Fitting a nanobody to the acetylase RimI

A tryptophan in a surface loop was the most distinctive residue of this site, a broad indole ring flanked by isoleucine and valine. It belonged to the target, the ribosomal protein S18 acetylase RimI from Bacillales, and the binder was a nanobody. All structures and binding effects described here were predicted by computation, and none was measured.

The target sequence was: MKFLTTNVWDETLWLNIKDIYYEAFPDHGAKPEKIIRNMFEKGLCTFHIGIEENKPVAMALTGSTKESQYLIIDYLAVKKANQRQGIGNELSLYIKNWAVNQQSFQSILLEVEAEKASENLNRIHFWESCGFILLNDYIHHYIWVPEPYLAMVLPLHQTSPPSSGKEAFNHITNFHRQSFKIVNSNN

The starting nanobody was: EVQLVESGGGLVQPGGSLRLSCAASGFTFSKYVLSWVRQAPGKGLEWIGRISSGGKKYYNPSLESLVTISRDNSKNTLYLQMNSLRAEDTATYYCARPSGEYFYPYNDTAYWGQGTTVTVSS

This is the structural model for those sequences.
Amino acid sequence: MKFLTTNVWDETLWLNIKDIYYEAFPDHGAKPEKIIRNMFEKGLCTFHIGIEENKPVAMALTGSTKESQYLIIDYLAVKKANQRQGIGNELSLYIKNWAVNQQSFQSILLEVEAEKASENLNRIHFWESCGFILLNDYIHHYIWVPEPYLAMVLPLHQTSPPSSGKEAFNHITNFHRQSFKIVNSNN
Amino acid sequence: EVQLVESGGGLVQPGGSLRLSCAASGFTFSKYVLSWVRQAPGKGLEWIGRISSGGKKYYNPSLESLVTISRDNSKNTLYLQMNSLRAEDTATYYCARPSGEYFYPYNDTAYWGQGTTVTVSS
């Protein structure tokens, strides 16, 4: 499998991967195309694409706010027909190695639903198999939805990363806020 | 200036009912999602529910049988009807509006009212 990383919006690339994105995130959890395009224009995010036989089979959107030492995996999806073949783990390992090579990131963060449904537990186990550690000391509640969230962290360089769930969510929620700002200024 | 003003709180007996109101001004009320959130003394924020600009309602599953959200766009007012109230429903109740043009449920930035206090006690 080959990988492609870009921090520049590419309309042709998007047309080739958007079905993977919308297949995986059909409800209110998907940032709209216009917002993702704006995030690229502001330098907030990067696509990572898994390619097999010259066709996209997986995509991820990662991002960070300016000068942040945390990379956030906002979305990672494998085309439904290609699932259960280790592609998600391969893309996660690729993102980890890419993040290390940037030399600016301390850790990778993501969030998962905390409800103990089998689907949510499977997502947690998947990320644990990628080396992420569940931060169960803090459950985050968004003010618009009922589902609670937990953070997971992957340390990149070091012997003792002191991340708490609350600290992780400070970074995650700030990333979401910055993604939706019309002008590139905080508050 | 965006303003949200809650009213209708007070003392109510267990098993009782109460309707809260949120009067809105400074924005085009009918275009926005609106939410009810509460905070019990010494506790974190708890989401109650939201109502879309088109009137679709979403509730916290643990509260769905006890609450009804509605809106009256002609009066720029959001409502929360609460029934079968229990001591654990004692809280300050807030209404909230998203801060930006695009509604994204994982963007916590919002305009808030000052809240109205409900006390459920015999």

Residues were numbered sequentially along each chain, without an antibody scheme. The tryptophan was target W144, and in the starting model binder S35, W47, A96, P98, F103 and A110 gathered around it. The binder's CDR3 loop also reached a more polar patch, where target K31, Y75 and H176 lay alongside F180. A script chose the mutations and applied each set to the best design so far, called the baseline.

The first variant was S35L + Y102L. Binder S35, in CDR1, had rested against target W144, while Y102 in CDR3 had hydrogen-bonded to target K34 and touched K34, I35 and F180. The variant ranked worse and was set aside. No reliable binding geometry emerged, so the loss of the tyrosine's ring and hydroxyl was only one possible explanation.

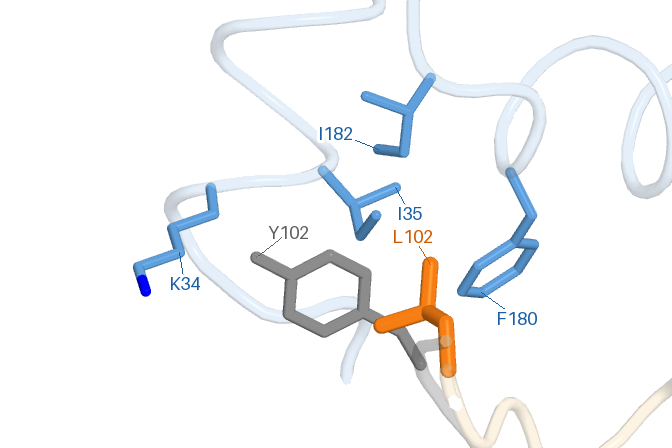
Y102L is shown near target K34, I35 and F180, with the old side chain gray, the new one orange and target residues blue. These views use one predicted model apiece and draw its polar contacts as dashes; only those that persist from model to model count as bonds in the text.

Next came Y59I + Y104Q. Binder Y59, in CDR2, had made no lasting contact, but Y104 in CDR3 had lain against target K31, H176 and F180 and hydrogen-bonded to Y75. Predicted affinity fell, and the complex could not be modelled with confidence. Glutamine could still offer hydrogen bonds, but perhaps this patch also called for a flat ring.

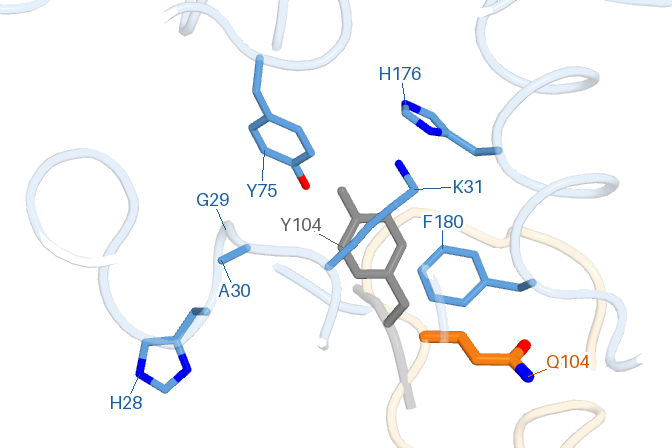
Y104Q is shown among target K31, Y75, H176 and F180.

Y102E + N107Q replaced the binder tyrosine beside target K34 and a CDR3 asparagine that had formed a backbone hydrogen bond with target W144. The pair was expected to reduce affinity, and its contacts remained uncertain. A glutamate near a lysine might have formed a salt bridge, but any such attraction apparently failed to cover the cost of the two changes.

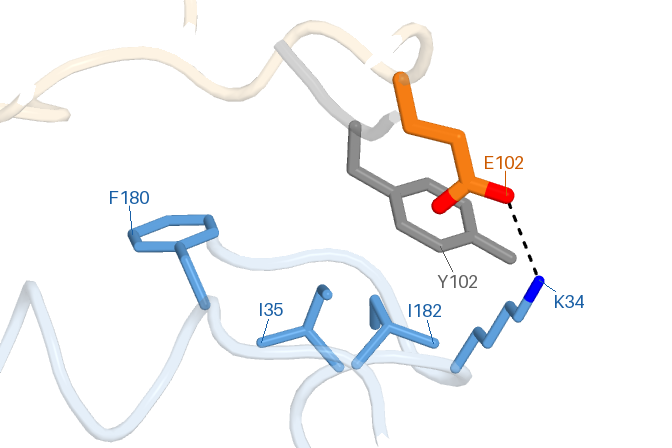
Y102E appears beside target K34, I35 and F180.

In S35G + F103R + T109R, binder S35 and F103 had both touched target W144, and T109 in CDR3 had touched target R177. This variant ranked far worse, with no dependable placement on the target. Plausibly the new positive charges suited neither the indole nor the target's arginine, although the glycine could also have contributed.

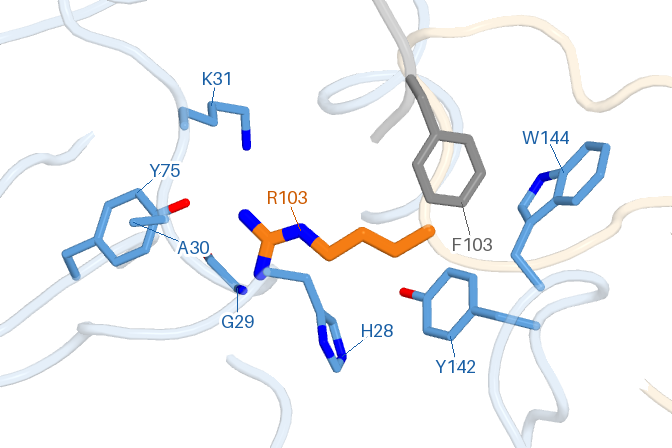
F103R is overlaid on the earlier design's pose, near target H28, K31 and W144.

S35I + R50Y altered two binder contacts with target W144: S35 had leaned on it, and R50 in CDR2 had hydrogen-bonded to its backbone. Predicted affinity was about unchanged, so the starting design stayed the baseline. I35 still met W144, whereas Y50 only grazed target H28. Binder V37 and W112 gained contact with W144 and binder L45 with target I143, while binder P98 lost its contact with W144. Extra nonpolar packing may have offset the missing hydrogen bond.

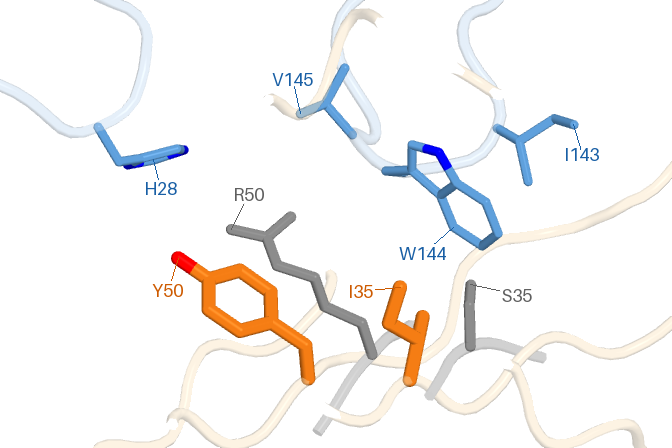
S35I + R50Y is shown with target H28, I143, W144 and V145.

R50W + D108Y changed the same binder arginine together with a CDR3 aspartate that had sat against target Y142. Predicted affinity fell sharply. The model gave no trustworthy arrangement, but trading two charged residues for bulky rings may have crowded the target loop.

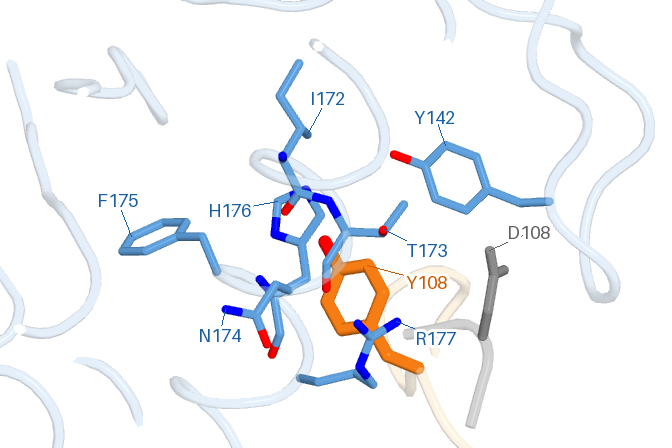
D108Y is overlaid on the earlier design's pose, near target Y142, H176 and R177.

R50F + Y102F + Y104F put phenylalanine at three binder positions that had hydrogen-bonded to the target, at the W144 backbone, K34 and Y75 respectively. It ranked worse, and its position on the target was unresolved. Both tyrosine rings were preserved, which suggested that polar groups mattered somewhere among the three sites.

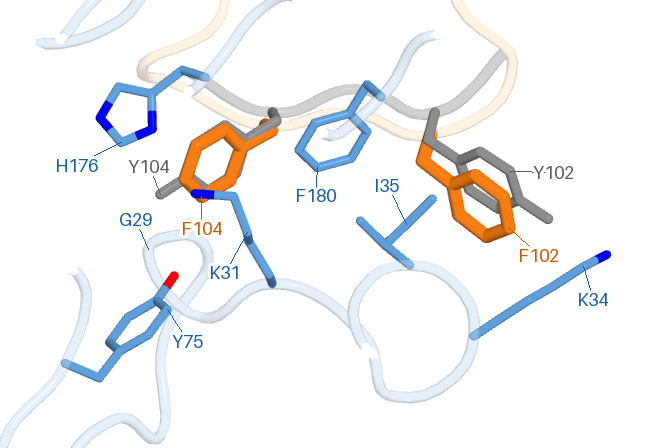
Y102F + Y104F is shown with target K31, K34, Y75 and F180.

P105N + D108M + A110M lay entirely in CDR3. The proline had touched target H28 and V145, the aspartate target Y142 and the alanine target W144. These mutations were expected to reduce affinity greatly. No clear complex was obtained; a long methionine might have been hard to fit where alanine had met the indole.

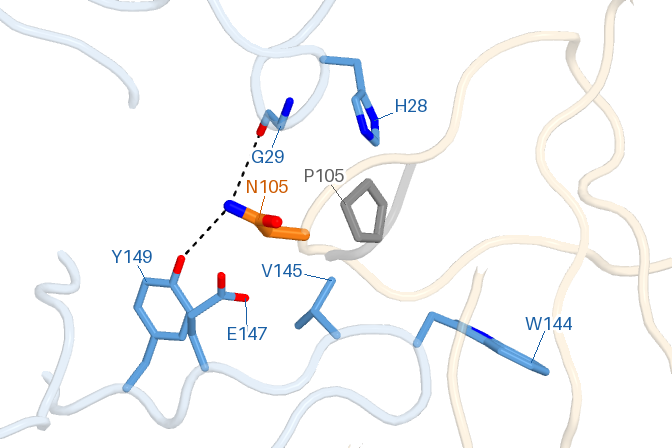
P105N appears near target H28, V145 and Y149.

With F103I + T109W, the binder exchanged its phenylalanine against target W144 for a branched side chain, and its threonine against target R177 for a large ring. The variant ranked far worse and could not be placed reliably. Lost aromatic packing or added bulk could each have been responsible.

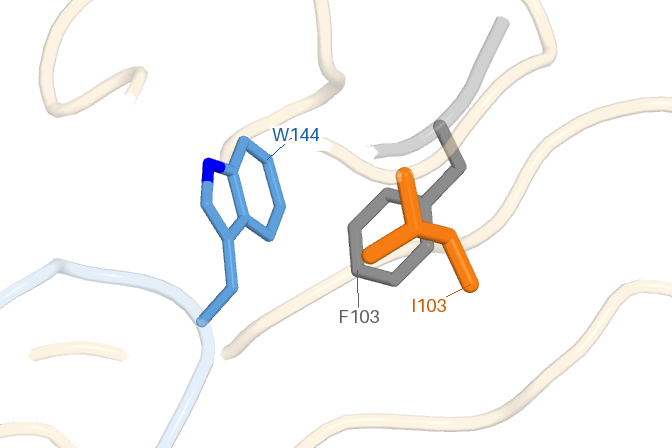
F103I is overlaid on the earlier design's pose, beside target W144.

A96V + P98M + D108Y enlarged two binder residues at the base of CDR3, both of which had contacted target W144, along with the aspartate next to target Y142. There was a large fall in predicted affinity, and no credible contacts to inspect. Every variant that replaced binder D108 had fared badly, hinting that a large neutral residue fitted poorly there, though it was never changed alone.

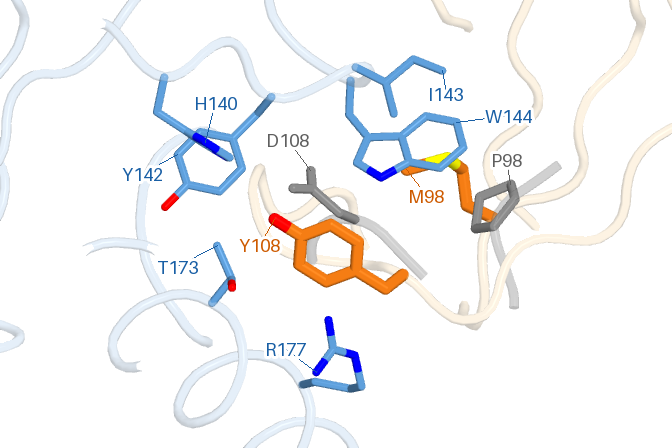
P98M + D108Y is shown with target Y142, W144 and R177.

S35L + Y102W returned to the binder serine on target W144 and the binder tyrosine on target K34, I35 and F180. It ranked far worse, leaving the binding geometry in doubt. Because S35L + Y102L had lost less, tryptophan seemed less tolerable than leucine at position 102 in this background, perhaps because of its size.

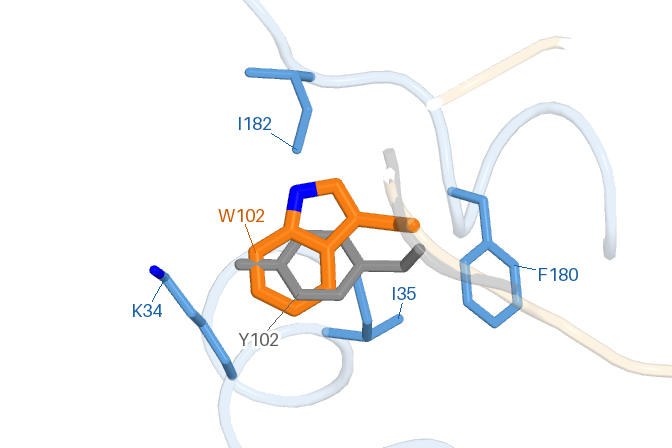
Y102W appears beside target K34, I35 and F180.

In S35V + R50E + Y104L, binder S35 and R50 had engaged target W144, and Y104 had bridged target K31, Y75, H176 and F180. The combination was expected to reduce affinity. Without a convincing model, the charge reversal at position 50 and the loss of a polar ring at 104 remained candidate causes.

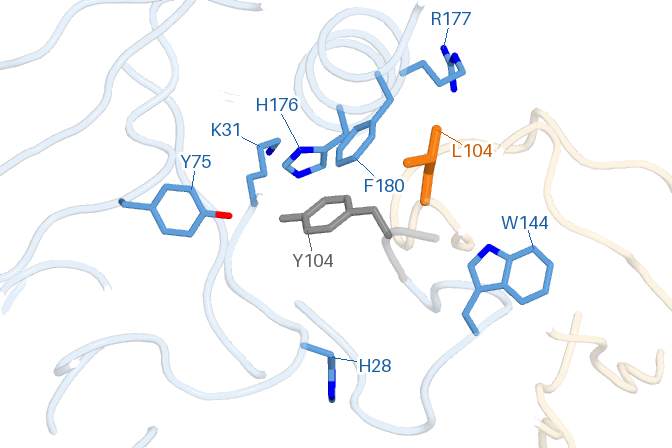
Y104L is overlaid on the earlier design's pose, among target K31, Y75, H176 and F180.

T109S + A110Q trimmed the binder residue that had touched target R177 and lengthened the one that had touched target W144. It ranked worse, so the baseline was still the starting nanobody. The new contacts were uncertain, but as with methionine earlier, position 110 may have lacked room for a longer side chain.

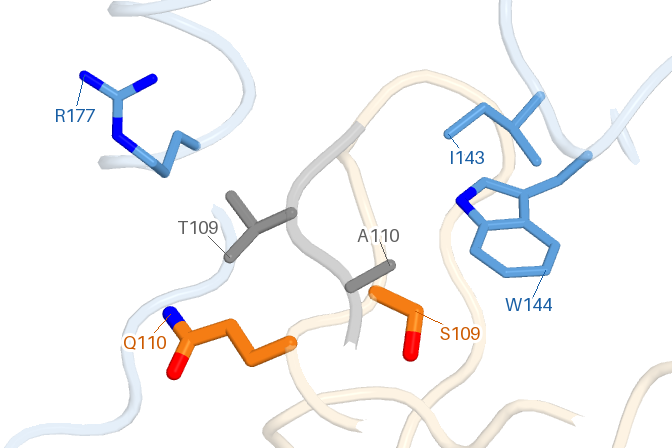
T109S + A110Q is shown with target I143, W144 and R177.

P98F + P105K replaced both CDR3 prolines, of which P98 had touched target W144 and P105 target H28 and V145. Predicted affinity rose, and this variant became the baseline. F98 lay against W144, while K105 ran along target V145 and Y149 and hydrogen-bonded to Y149. Binder V37, L45 and Y106 picked up contacts with target W144, I143 and F180 respectively. In exchange, binder Y102 left target I35 and F180, and binder Y104 lost its bond to target Y75. An aromatic partner for the indole, a long side chain with a polar tip and a freer backbone could all have helped, and neither mutation could be credited alone.

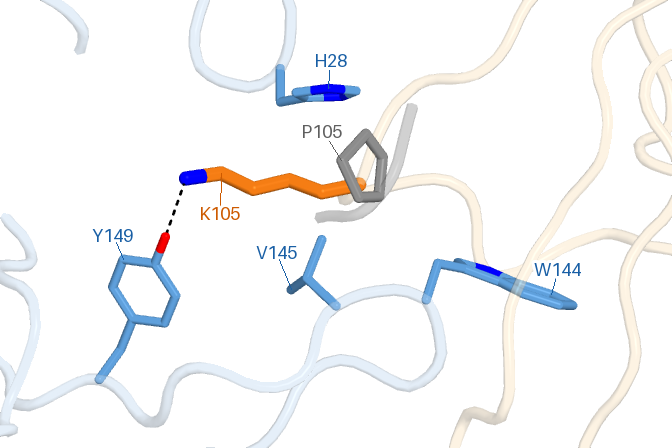
P105K appears with target H28, W144, V145 and Y149.

On that baseline came S35F + R50Q + K105Y. Binder S35 had touched target W144, R50 had by then been hydrogen-bonding to target H28, and K105 had engaged target V145 and Y149. Predicted affinity fell steeply, and the mutations were dropped. No firm structure emerged, but the rings may have been too bulky, and both hydrogen bonds were put at risk.

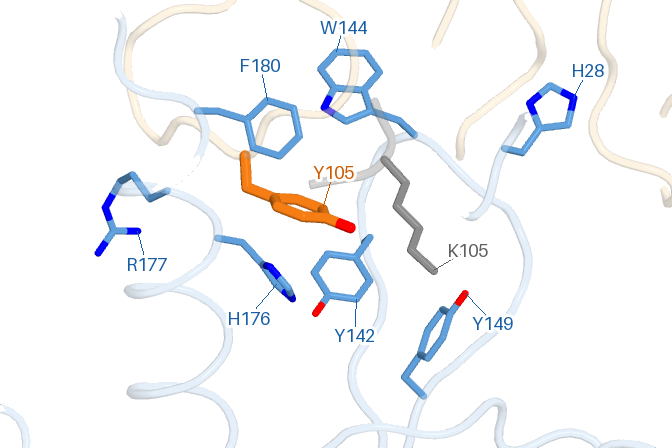
K105Y is overlaid on the earlier design's pose, near target H28, W144 and Y149.

V33Y + Y106H paired a CDR1 valine that had no consistent contact with a CDR3 tyrosine that had touched target K31, Y142, H176 and F180. The variant ranked better, and both mutations were carried forward. Y33 now rested on target H28 and hydrogen-bonded to it, H106 sat among target Y142, T173, H176 and R177, and binder Y102 regained target I35. The tyrosine probably spanned a gap that valine could not, and the compact histidine may have suited its polar surroundings.

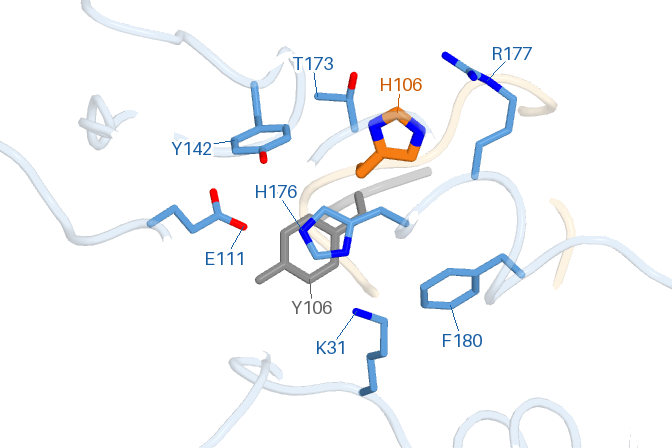
Y106H is shown among target Y142, T173, H176 and R177.

G100T + Y104H + N107Q changed three CDR3 residues. In the baseline, G100 had made no steady contact, Y104 had touched target A30, K31, H176 and F180 with hydrogen bonds to K31 and H176, and N107 had held its backbone bond with target W144. The set was expected to enhance affinity and was kept. H104 hydrogen-bonded to target Y75 and the G29 backbone while lying against A30, K31 and F180, and binder H106 took over the bonds to target K31 and H176. Q107 retained the backbone bond and also reached target F180. T100 found no stable partner, so contacts did not explain any part it played. The smaller polar ring at 104 may have let the two histidines share this patch. N107Q had earlier ranked worse alongside Y102E, a reminder that a group's result could not be assigned to each member.

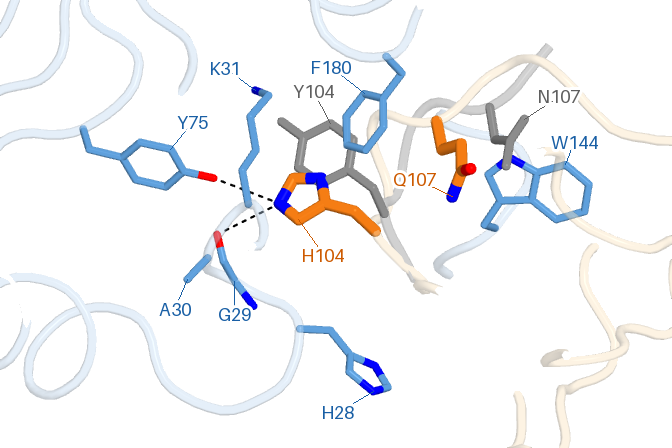
Y104H + N107Q is shown with target G29, K31, Y75, W144 and F180.

The best design overall thus carried V33Y + P98F + G100T + Y104H + P105K + Y106H + N107Q. It ranked far better than the start, and its interface was predicted with moderate confidence. In that model, binder H106 also hydrogen-bonded to target E111, and binder D108 formed a salt bridge with target R177. Binder R50 was back on the target W144 backbone, and binder Y33 touched target H28 without its earlier hydrogen bond.

Its sequence was: EVQLVESGGGLVQPGGSLRLSCAASGFTFSKYYLSWVRQAPGKGLEWIGRISSGGKKYYNPSLESLVTISRDNSKNTLYLQMNSLRAEDTATYYCARFSTEYFHKHQDTAYWGQGTTVTVSS

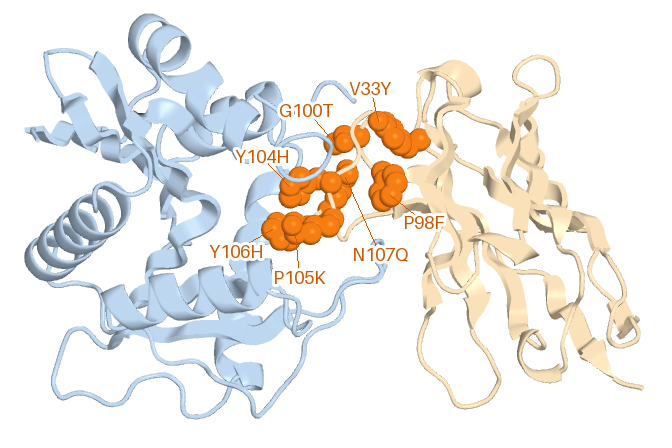
The whole final complex is shown with the target pale blue, the binder pale orange and side chains that differ from the start as orange spheres.

What the predictions favored, first, was a largely nonpolar cradle for target W144 and its neighbors. The binder supplied rings at W47, F98, F103 and W112, aliphatic packing at V37 and L45, and small residues at S35, A96 and A110, with R50 and Q107 hydrogen-bonding to W144. Second, they favored side chains able both to pack and to hydrogen-bond on the adjoining polar surface: histidines at binder positions 104 and 106, lysine at 105 toward target Y149, and tyrosines at 33 and 102 toward target H28 and K34. An aspartate at binder position 108 complemented target R177.

The things to avoid were less certain, since mutations always came in groups. On the binder, the predictions disfavored variants that replaced Y102, F103 or D108, enlarged T109 or A110, or left position 104 without a ring capable of hydrogen bonding. Variants that changed S35 or R50 at best left predicted affinity where it was.